The starting design is a 122-residue nanobody that sits against the sulfur carrier protein ThiS from Actinomycetes, making most of its contacts through CDR3. All structures and binding effects here are computed predictions, not measurements.

Target: MTVSSASGSPAAGSPVPIGVTVNGTDHEFADSLTVRELLERLELPCQGVALAVDGAVFPKSRWDEPVGRGWQIDVLTAVQGG

Starting design: EVQLQASGGGLVQAGGSLRLSCAASGSVLGIYTAAWYRQSPGKERELVAKSRNGRTDYADSVKGRFTISNDAAKNTVDLQMNSLKPEDTAVYYCNALYLYEAGGDLGADSVWGQGTQVTVSS

Predicted complex (target, then binder):
Amino acid sequence: MTVSSASGSPAAGSPVPIGVTVNGTDHEFADSLTVRELLERLELPCQGVALAVDGAVFPKSRWDEPVGRGWQIDVLTAVQGG
Amino acid sequence: EVQLQASGGGLVQAGGSLRLSCAASGSVLGIYTAAWYRQSPGKERELVAKSRNGRTDYADSVKGRFTISNDAAKNTVDLQMNSLKPEDTAVYYCNALYLYEAGGDLGADSVWGQGTQVTVSS
């Protein structure tokens, strides 16, 4: 699907936030960030964690890529209560 | 290396029930996402039921009749199929996103099971 915005909004003074869900909870970020930076901001370790985006495995080799708008991110851990 | 084993298919009369089971073997720490798909002759494969992080989703054609469930202790994903209809006849495939230990870290991957035939006679 291709969508063009023709709205000529005056500069609003702030960039459009990046909105995602993480484990079913909405999060917004003012600036672009990588997946690794997302984990840091959520105070999650970069070890012992696996990721899925929109239901598909998101491998660690791609964690330095920018987070996309509207991603449904699942942070997967093997152990509860750790 | 993880394999999924699908079982429970067979021949059943309309109105009957079957339970499909999909079991993960190998070094699996857990199943995060599980799904059942089906494919009838001459049609594309379609999603039947999906379980992801405690949420379930069903195709409209099976809502109220089919139930997906997980058994974390056995690393299995079941599909209970009730009130079966001839149009439910298909090869059913399971798919899972599973977790594994990767050298002191956590890995994830997905895997497809072999199909199991379900045939519903009138």
């Amino acid at each position: 699907m291709t969508v063009s915005s023709a709205s000529g909004s005056p500069a609003a003074g702030s960039p459009v936030p990046i909105g995602v869900t993480v484990n079913g909870t909405d999060h917004e970020f003012a600036d672009s960030l990588t997946v690794r930076e997302l984990l840091e901001r959520l105070e999650l370790p970069c070890q012992g964690v696996a990721l899925a985006v929109d239901g598909a495995v998101f491998p660690k080799s791609r964690w330095d890529e920018p987070v996309g708008r509207g991603w449904q991110i699942d942070v997967l851990t093997a152990v509860q209560g750790g | 290396e993880v394999q999924l084993q699908a079982s429970g298919g067979g021949l059943v009369q309309a109105g009957g029930s079957l339970r499909l089971s999909c079991a993960a073997s190998g070094s699996v720490l857990g199943i995060y996402t599980a799904a059942w798909y089906r494919q009838s002759p001459g049609k594309e494969r379609e999603l039947v039921a999906k379980s992801r992080n405690g949420r379930t989703d069903y195709a409209d054609s099976v809502k109220g009749r089919f139930t997906i469930s997980n058994d974390a202790a056995k690393n299995t994903v079941d599909l209970q199929m009730n009130s079966l209809k001839p149009e439910d006849t298909a090869v059913y495939y399971c798919n899972a996103l599973y977790l594994y230990e990767a050298g002191g870290d956590l890995g994830a991957d997905s895997v497809w099971g072999q199909g199991t035939q379900v045939t519903v006679s009138s």

Numbering runs sequentially along each chain, without an antibody scheme. In the binder's CDR3, L97 and A108 rest on target V57, L99 on L76, and L106 on G48, V49, A50 and T77. Binder D105 touches Q47, hydrogen-bonds to the G48 backbone and forms a salt bridge with K60. From CDR1, L29 meets target A78, while Y32 lies against L76 and hydrogen-bonds to D74. From CDR2, R52 reaches target Q72 and D74.

Each round edits the reference, the best design so far, and is compared with it.

Q: What does Y32L/L97T/L106V do?

A: Predicted affinity falls sharply, and the start remains the reference. The variant has no reliable pose. Y32 gives up the hydroxyl suited to target D74, and both leucines are shortened over largely nonpolar surface. Any of these could be responsible.

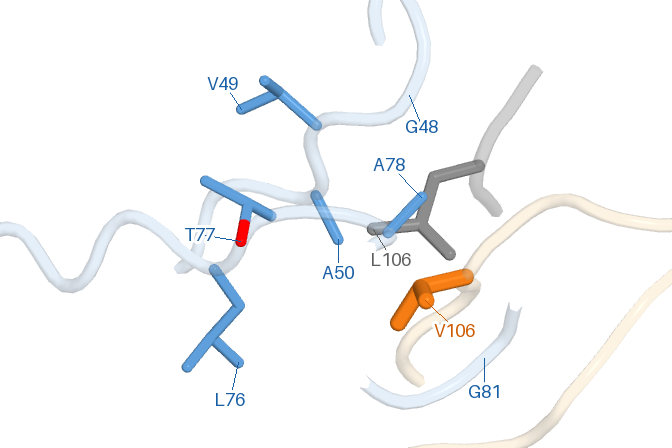
L106V near target G48, V49, A50 and T77, with the old side chain gray, the new one orange and target residues blue. In every panel, a dashed line is a polar contact in that particular model; some don't hold up in repeat predictions, and the text doesn't count them.

Q: How does R52Q fare?

A: It comes out about level in the prediction and is not kept. Arginine had a salt bridge with target D74 and a hydrogen bond to Q72, whereas glutamine only hydrogen-bonds to D74. A positive charge seems dispensable here.

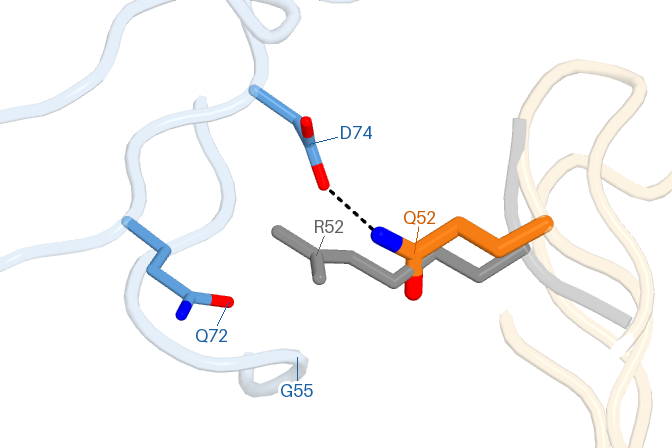
R52Q beside target G55, Q72 and D74.

Q: What about Y32L/L97I?

A: The pair comes out behind in the prediction, with its placement uncertain, and is dropped. Leucine cannot make Y32's hydrogen bond to target D74, and isoleucine moves the branch point beside V57. Either lost bonding or altered shape could matter.

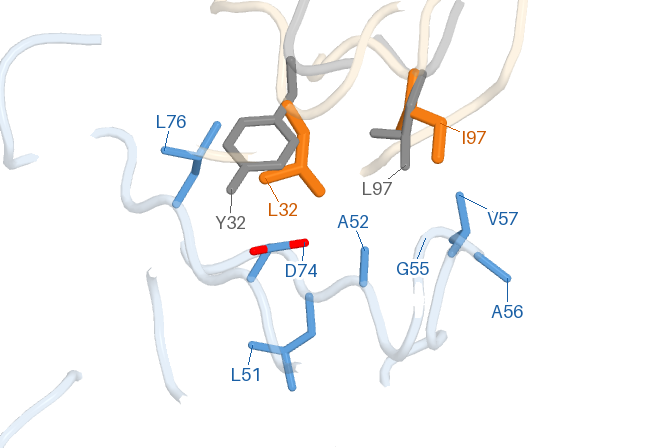
Y32L/L97I with target V57, D74 and L76.

Q: And L29V/R55Q/D109Y?

A: Predicted affinity falls, so the reference stands. Valine shortens the side chain that met target A78. Binder R55 had no lasting contact and D109 only grazed V57. With no dependable pose, the cause stays open.

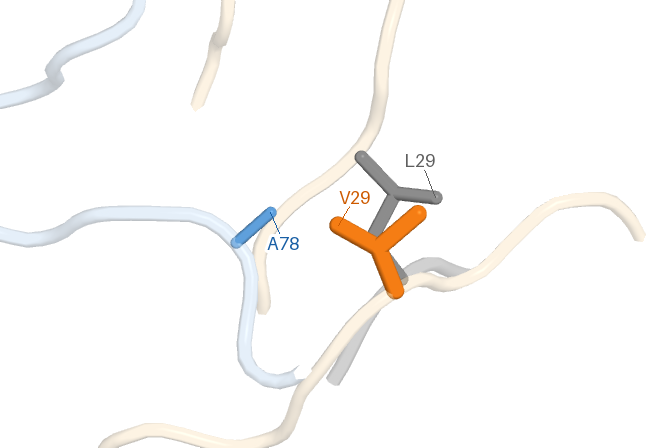
L29V next to target A78.

Q: What happens with Y32F/R55Y/L106Q?

A: This set lands far behind in the prediction and is discarded. Its position on the target is unresolved. Phenylalanine lacks the hydroxyl for target D74, and glutamine brings a polar amide to the surface around V49 and A50. Both are plausible costs, though R55Y cannot be excluded.

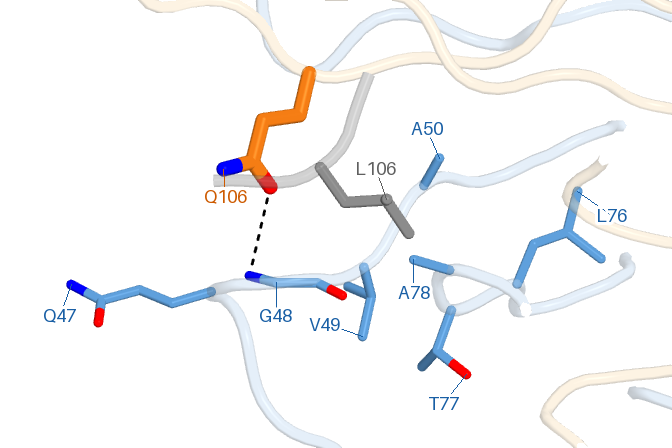
L106Q among target G48, V49, A50 and T77.

Q: How does D105W/G107E compare?

A: Predicted affinity rises, and this becomes the reference. Binder position 105 trades its salt bridge and its bond to G48 for a broad ring against target C46, Q47 and K60. E107 lies along K60, where glycine had only brushed A50.

New hydrogen bonds also join the binder's G104 backbone to target Q47, and its L106 backbone to Q47 and K60. The loop appears better seated, although the two edits' shares cannot be separated.

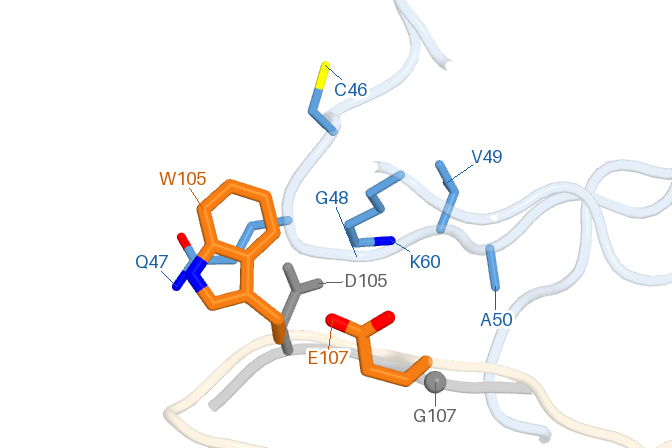
D105W/G107E with target C46, Q47 and K60.

Q: What comes of L97F/L99Y/D109E?

A: Predicted affinity drops steeply, and the edits are left out. No trustworthy pose emerges. Aromatic rings replace the leucines on target V57 and L76 and may crowd that surface, while D109E lengthens an acid at its edge.

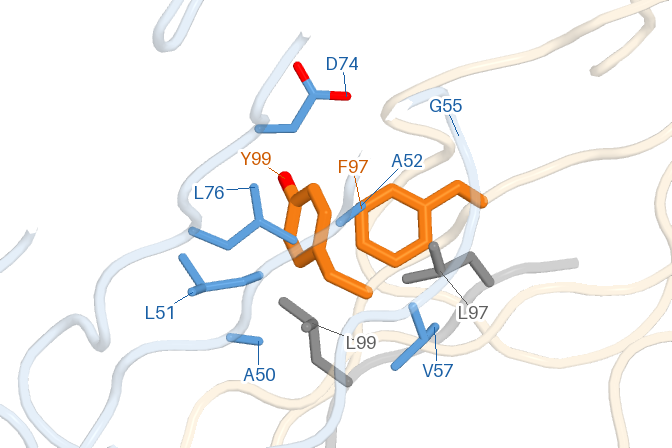
L97F/L99Y near target A52, V57 and L76.

Q: Where does L97F/G104R land?

A: It lands well behind in the prediction, with no settled pose, and is not adopted. The ring may fit poorly on target V57. Arginine may also restrict the glycine backbone that bonded to Q47.

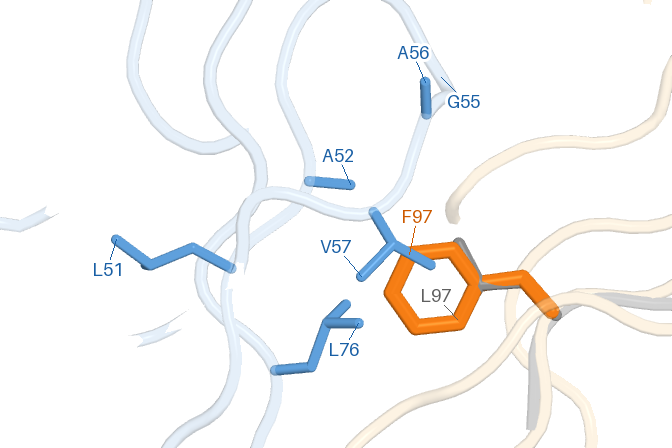
L97F beside target A52, A56 and V57.

Q: What does L97R do alone?

A: Predicted affinity falls a long way, and the reference is unchanged. The pose is uncertain, but this time a single edit is responsible. A long, charged side chain replaces leucine on nonpolar target V57. Together with the threonine, isoleucine and phenylalanine variants, which carried other edits, this suggests the site favors both leucine's greasiness and its shape.

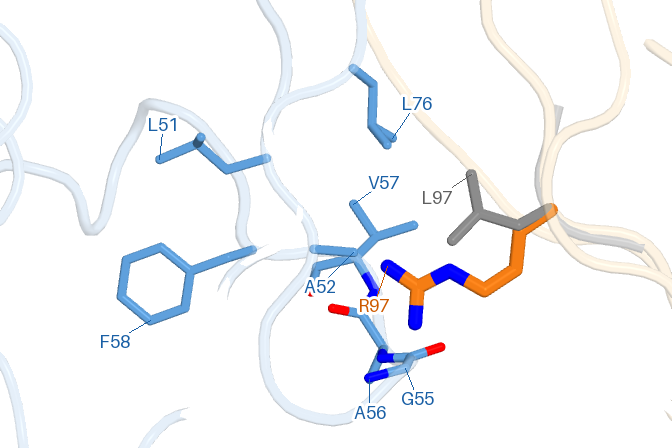
L97R near target A56 and V57, with the variant laid onto the earlier design's pose.

Q: What is the effect of L29I/G30R/S110T?

A: The trio comes out ahead in the prediction and is the new reference. I29 sits against target A78, which L29 was by now only skimming. R30 hydrogen-bonds to the T77 backbone, where glycine made no lasting contact. T110, like serine, just grazes V57. The contacts point toward CDR1, without singling out an edit.

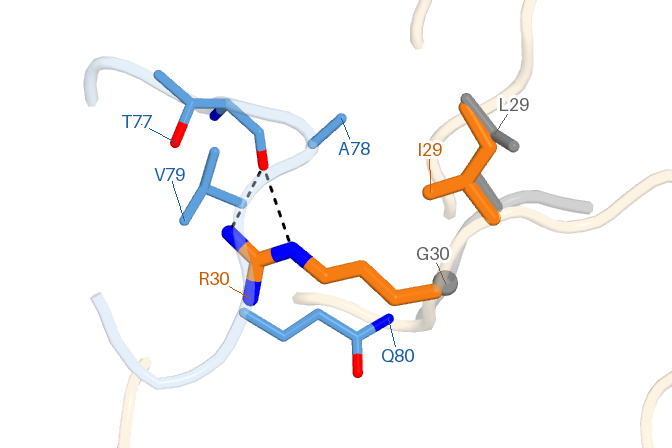
G30R/L29I with target T77, A78 and Q80.

Q: How about I29T/R30H/D109K?

A: Predicted affinity falls heavily, and the edits are set aside. The binder cannot be placed with confidence. Threonine adds polarity at target A78, histidine may not reach the T77 backbone, and lysine reverses a charge near V57.

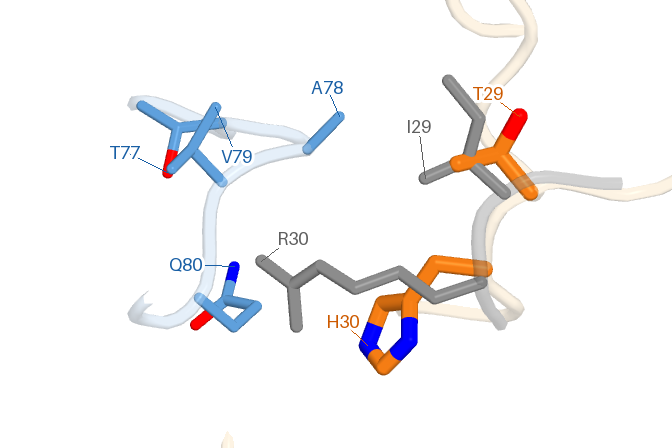
R30H/I29T beside target T77, A78 and Q80.

Q: What does A108L change?

A: Predicted affinity rises, and the edit joins the reference. Alanine touched only target V57, while leucine spans A52, V57 and L76. Binder Y32 also gains contact with A52. The larger side chain probably fills spare room on this hydrophobic strand surface.

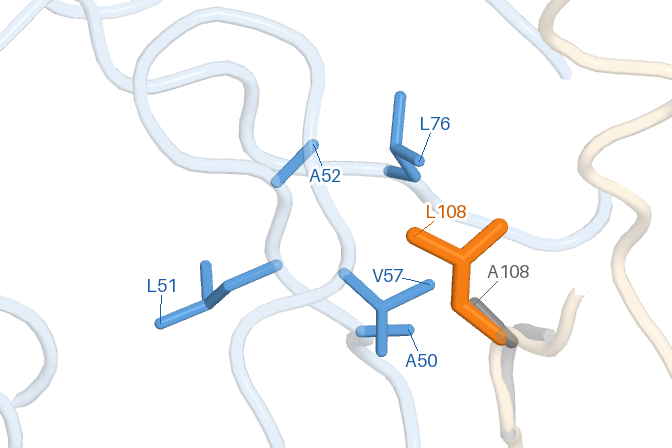
A108L against target A52, V57 and L76.

Q: How does R30M/L99I/E107Q turn out?

A: It comes out far behind in the prediction, lacks a credible pose and is dropped. Methionine cannot replace R30's hydrogen bond to target T77. Isoleucine reshapes the contact with L76, and glutamine removes a negative charge near K60. Their separate costs are unknown.

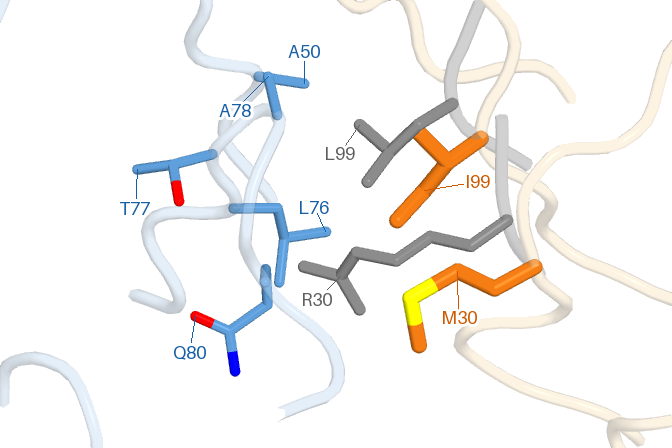
R30M/L99I near target L76, T77 and Q80.

Q: What follows from W105D/E107G/L108A?

A: Predicted affinity falls greatly, so the reference holds. These starting residues restore the salt bridge to target K60 and the bond to G48. However, the tryptophan's packing, E107's contact with K60 and position 108's reach to A52 and L76 disappear. So do binder L106's backbone bonds and Y32's contact with A52. The salt bridge apparently cannot make up for all this.

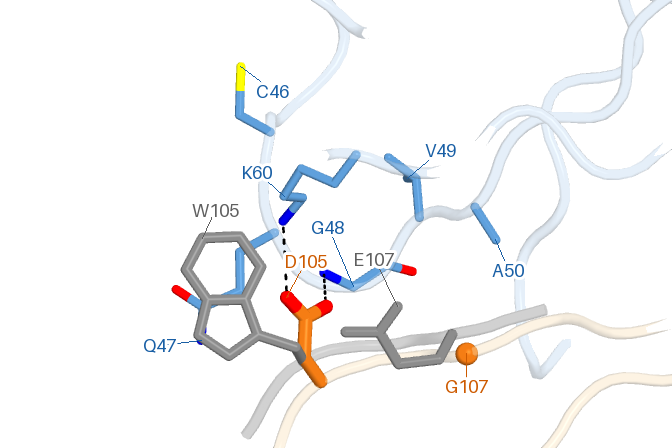
W105D/E107G with target C46, Q47, G48 and K60.

Q: And E101Y?

A: It comes out ahead in the prediction and is carried forward. Glutamate had no persistent target contact, and tyrosine only brushes target A78. So light a touch does not explain the gain well.

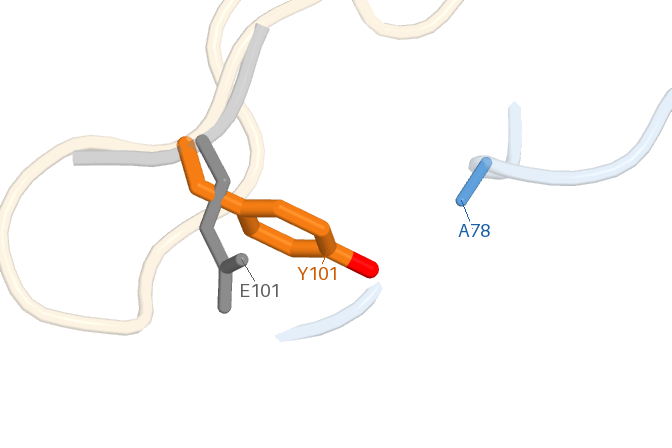
E101Y near target A78.

Q: What does R30T/D109Y bring?

A: It brings a large fall in predicted affinity and is not kept. In the reference, R30 hydrogen-bonds to target Q80 and to the backbone of T77 and A78. Threonine holds none of these, and Y109 finds no stable contact. Binder Y101 settles more closely on A78, apparently without compensating.

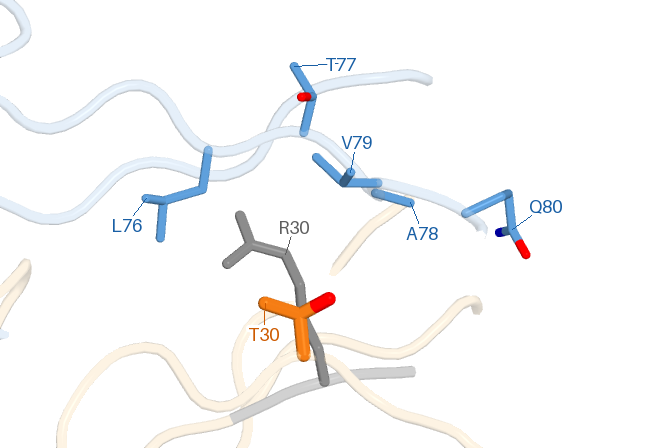
R30T beside target T77, A78 and Q80.

Q: How does R30G/E107G do?

A: It comes out far behind in the prediction, leaving the reference in place. Position 30 loses its bonds to target T77, A78 and Q80, and position 107 leaves K60, although binder R52 regains a bond to Q72. Histidine, methionine, threonine and glycine at position 30 all accompany large predicted losses. That implicates the arginine, though it is never replaced alone.

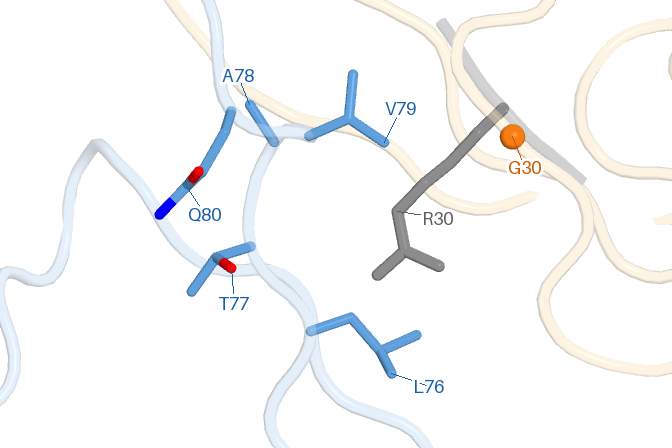
R30G with target T77, A78 and Q80.

The best design overall carries L29I/G30R/E101Y/D105W/G107E/A108L/S110T. It comes out far ahead of the start in the prediction, with a confidently modelled interface.

Final design: EVQLQASGGGLVQAGGSLRLSCAASGSVIRIYTAAWYRQSPGKERELVAKSRNGRTDYADSVKGRFTISNDAAKNTVDLQMNSLKPEDTAVYYCNALYLYYAGGWLELDTVWGQGTQVTVSS

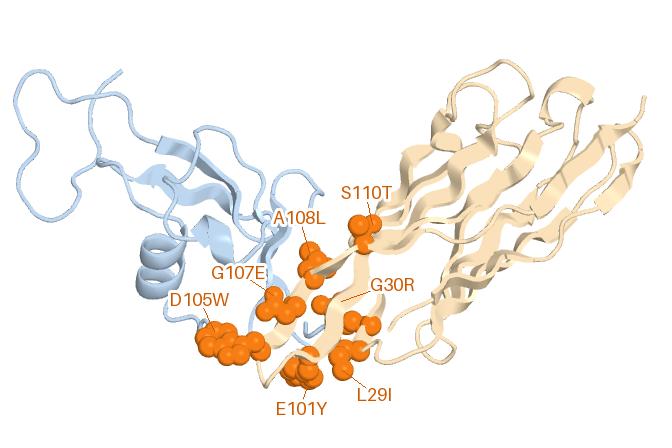
The whole final complex, with the target pale blue, the binder pale orange and side chains that differ from the start as orange spheres.

Q: What does this target want from a binder?

A: The predictions favor hydrophobic cover over the target's strand surface, with leucines at binder positions 97, 99, 106 and 108 across A50, A52, V57 and L76. Single edits support this most directly at 97 and 108.

On one flank, they favor tryptophan at 105 and glutamate at 107 against target K60, with G104 and L106 making backbone bonds to Q47. On the other, they favor isoleucine at 29 on target A78 and a long hydrogen-bond donor, arginine, at 30 for T77, A78 and Q80. Tyrosine at 101 helps for unclear reasons.

Target D74 takes hydrogen bonds from binder Y32 and N53 in the final model, and a salt bridge from position 52 appears optional. The predictions argue against arginine at 97. More tentatively, since those edits came in groups, they also disfavor aromatic rings at 97 and 99, shorter or polar residues at 106, and giving up Y32's hydroxyl or R30's reach.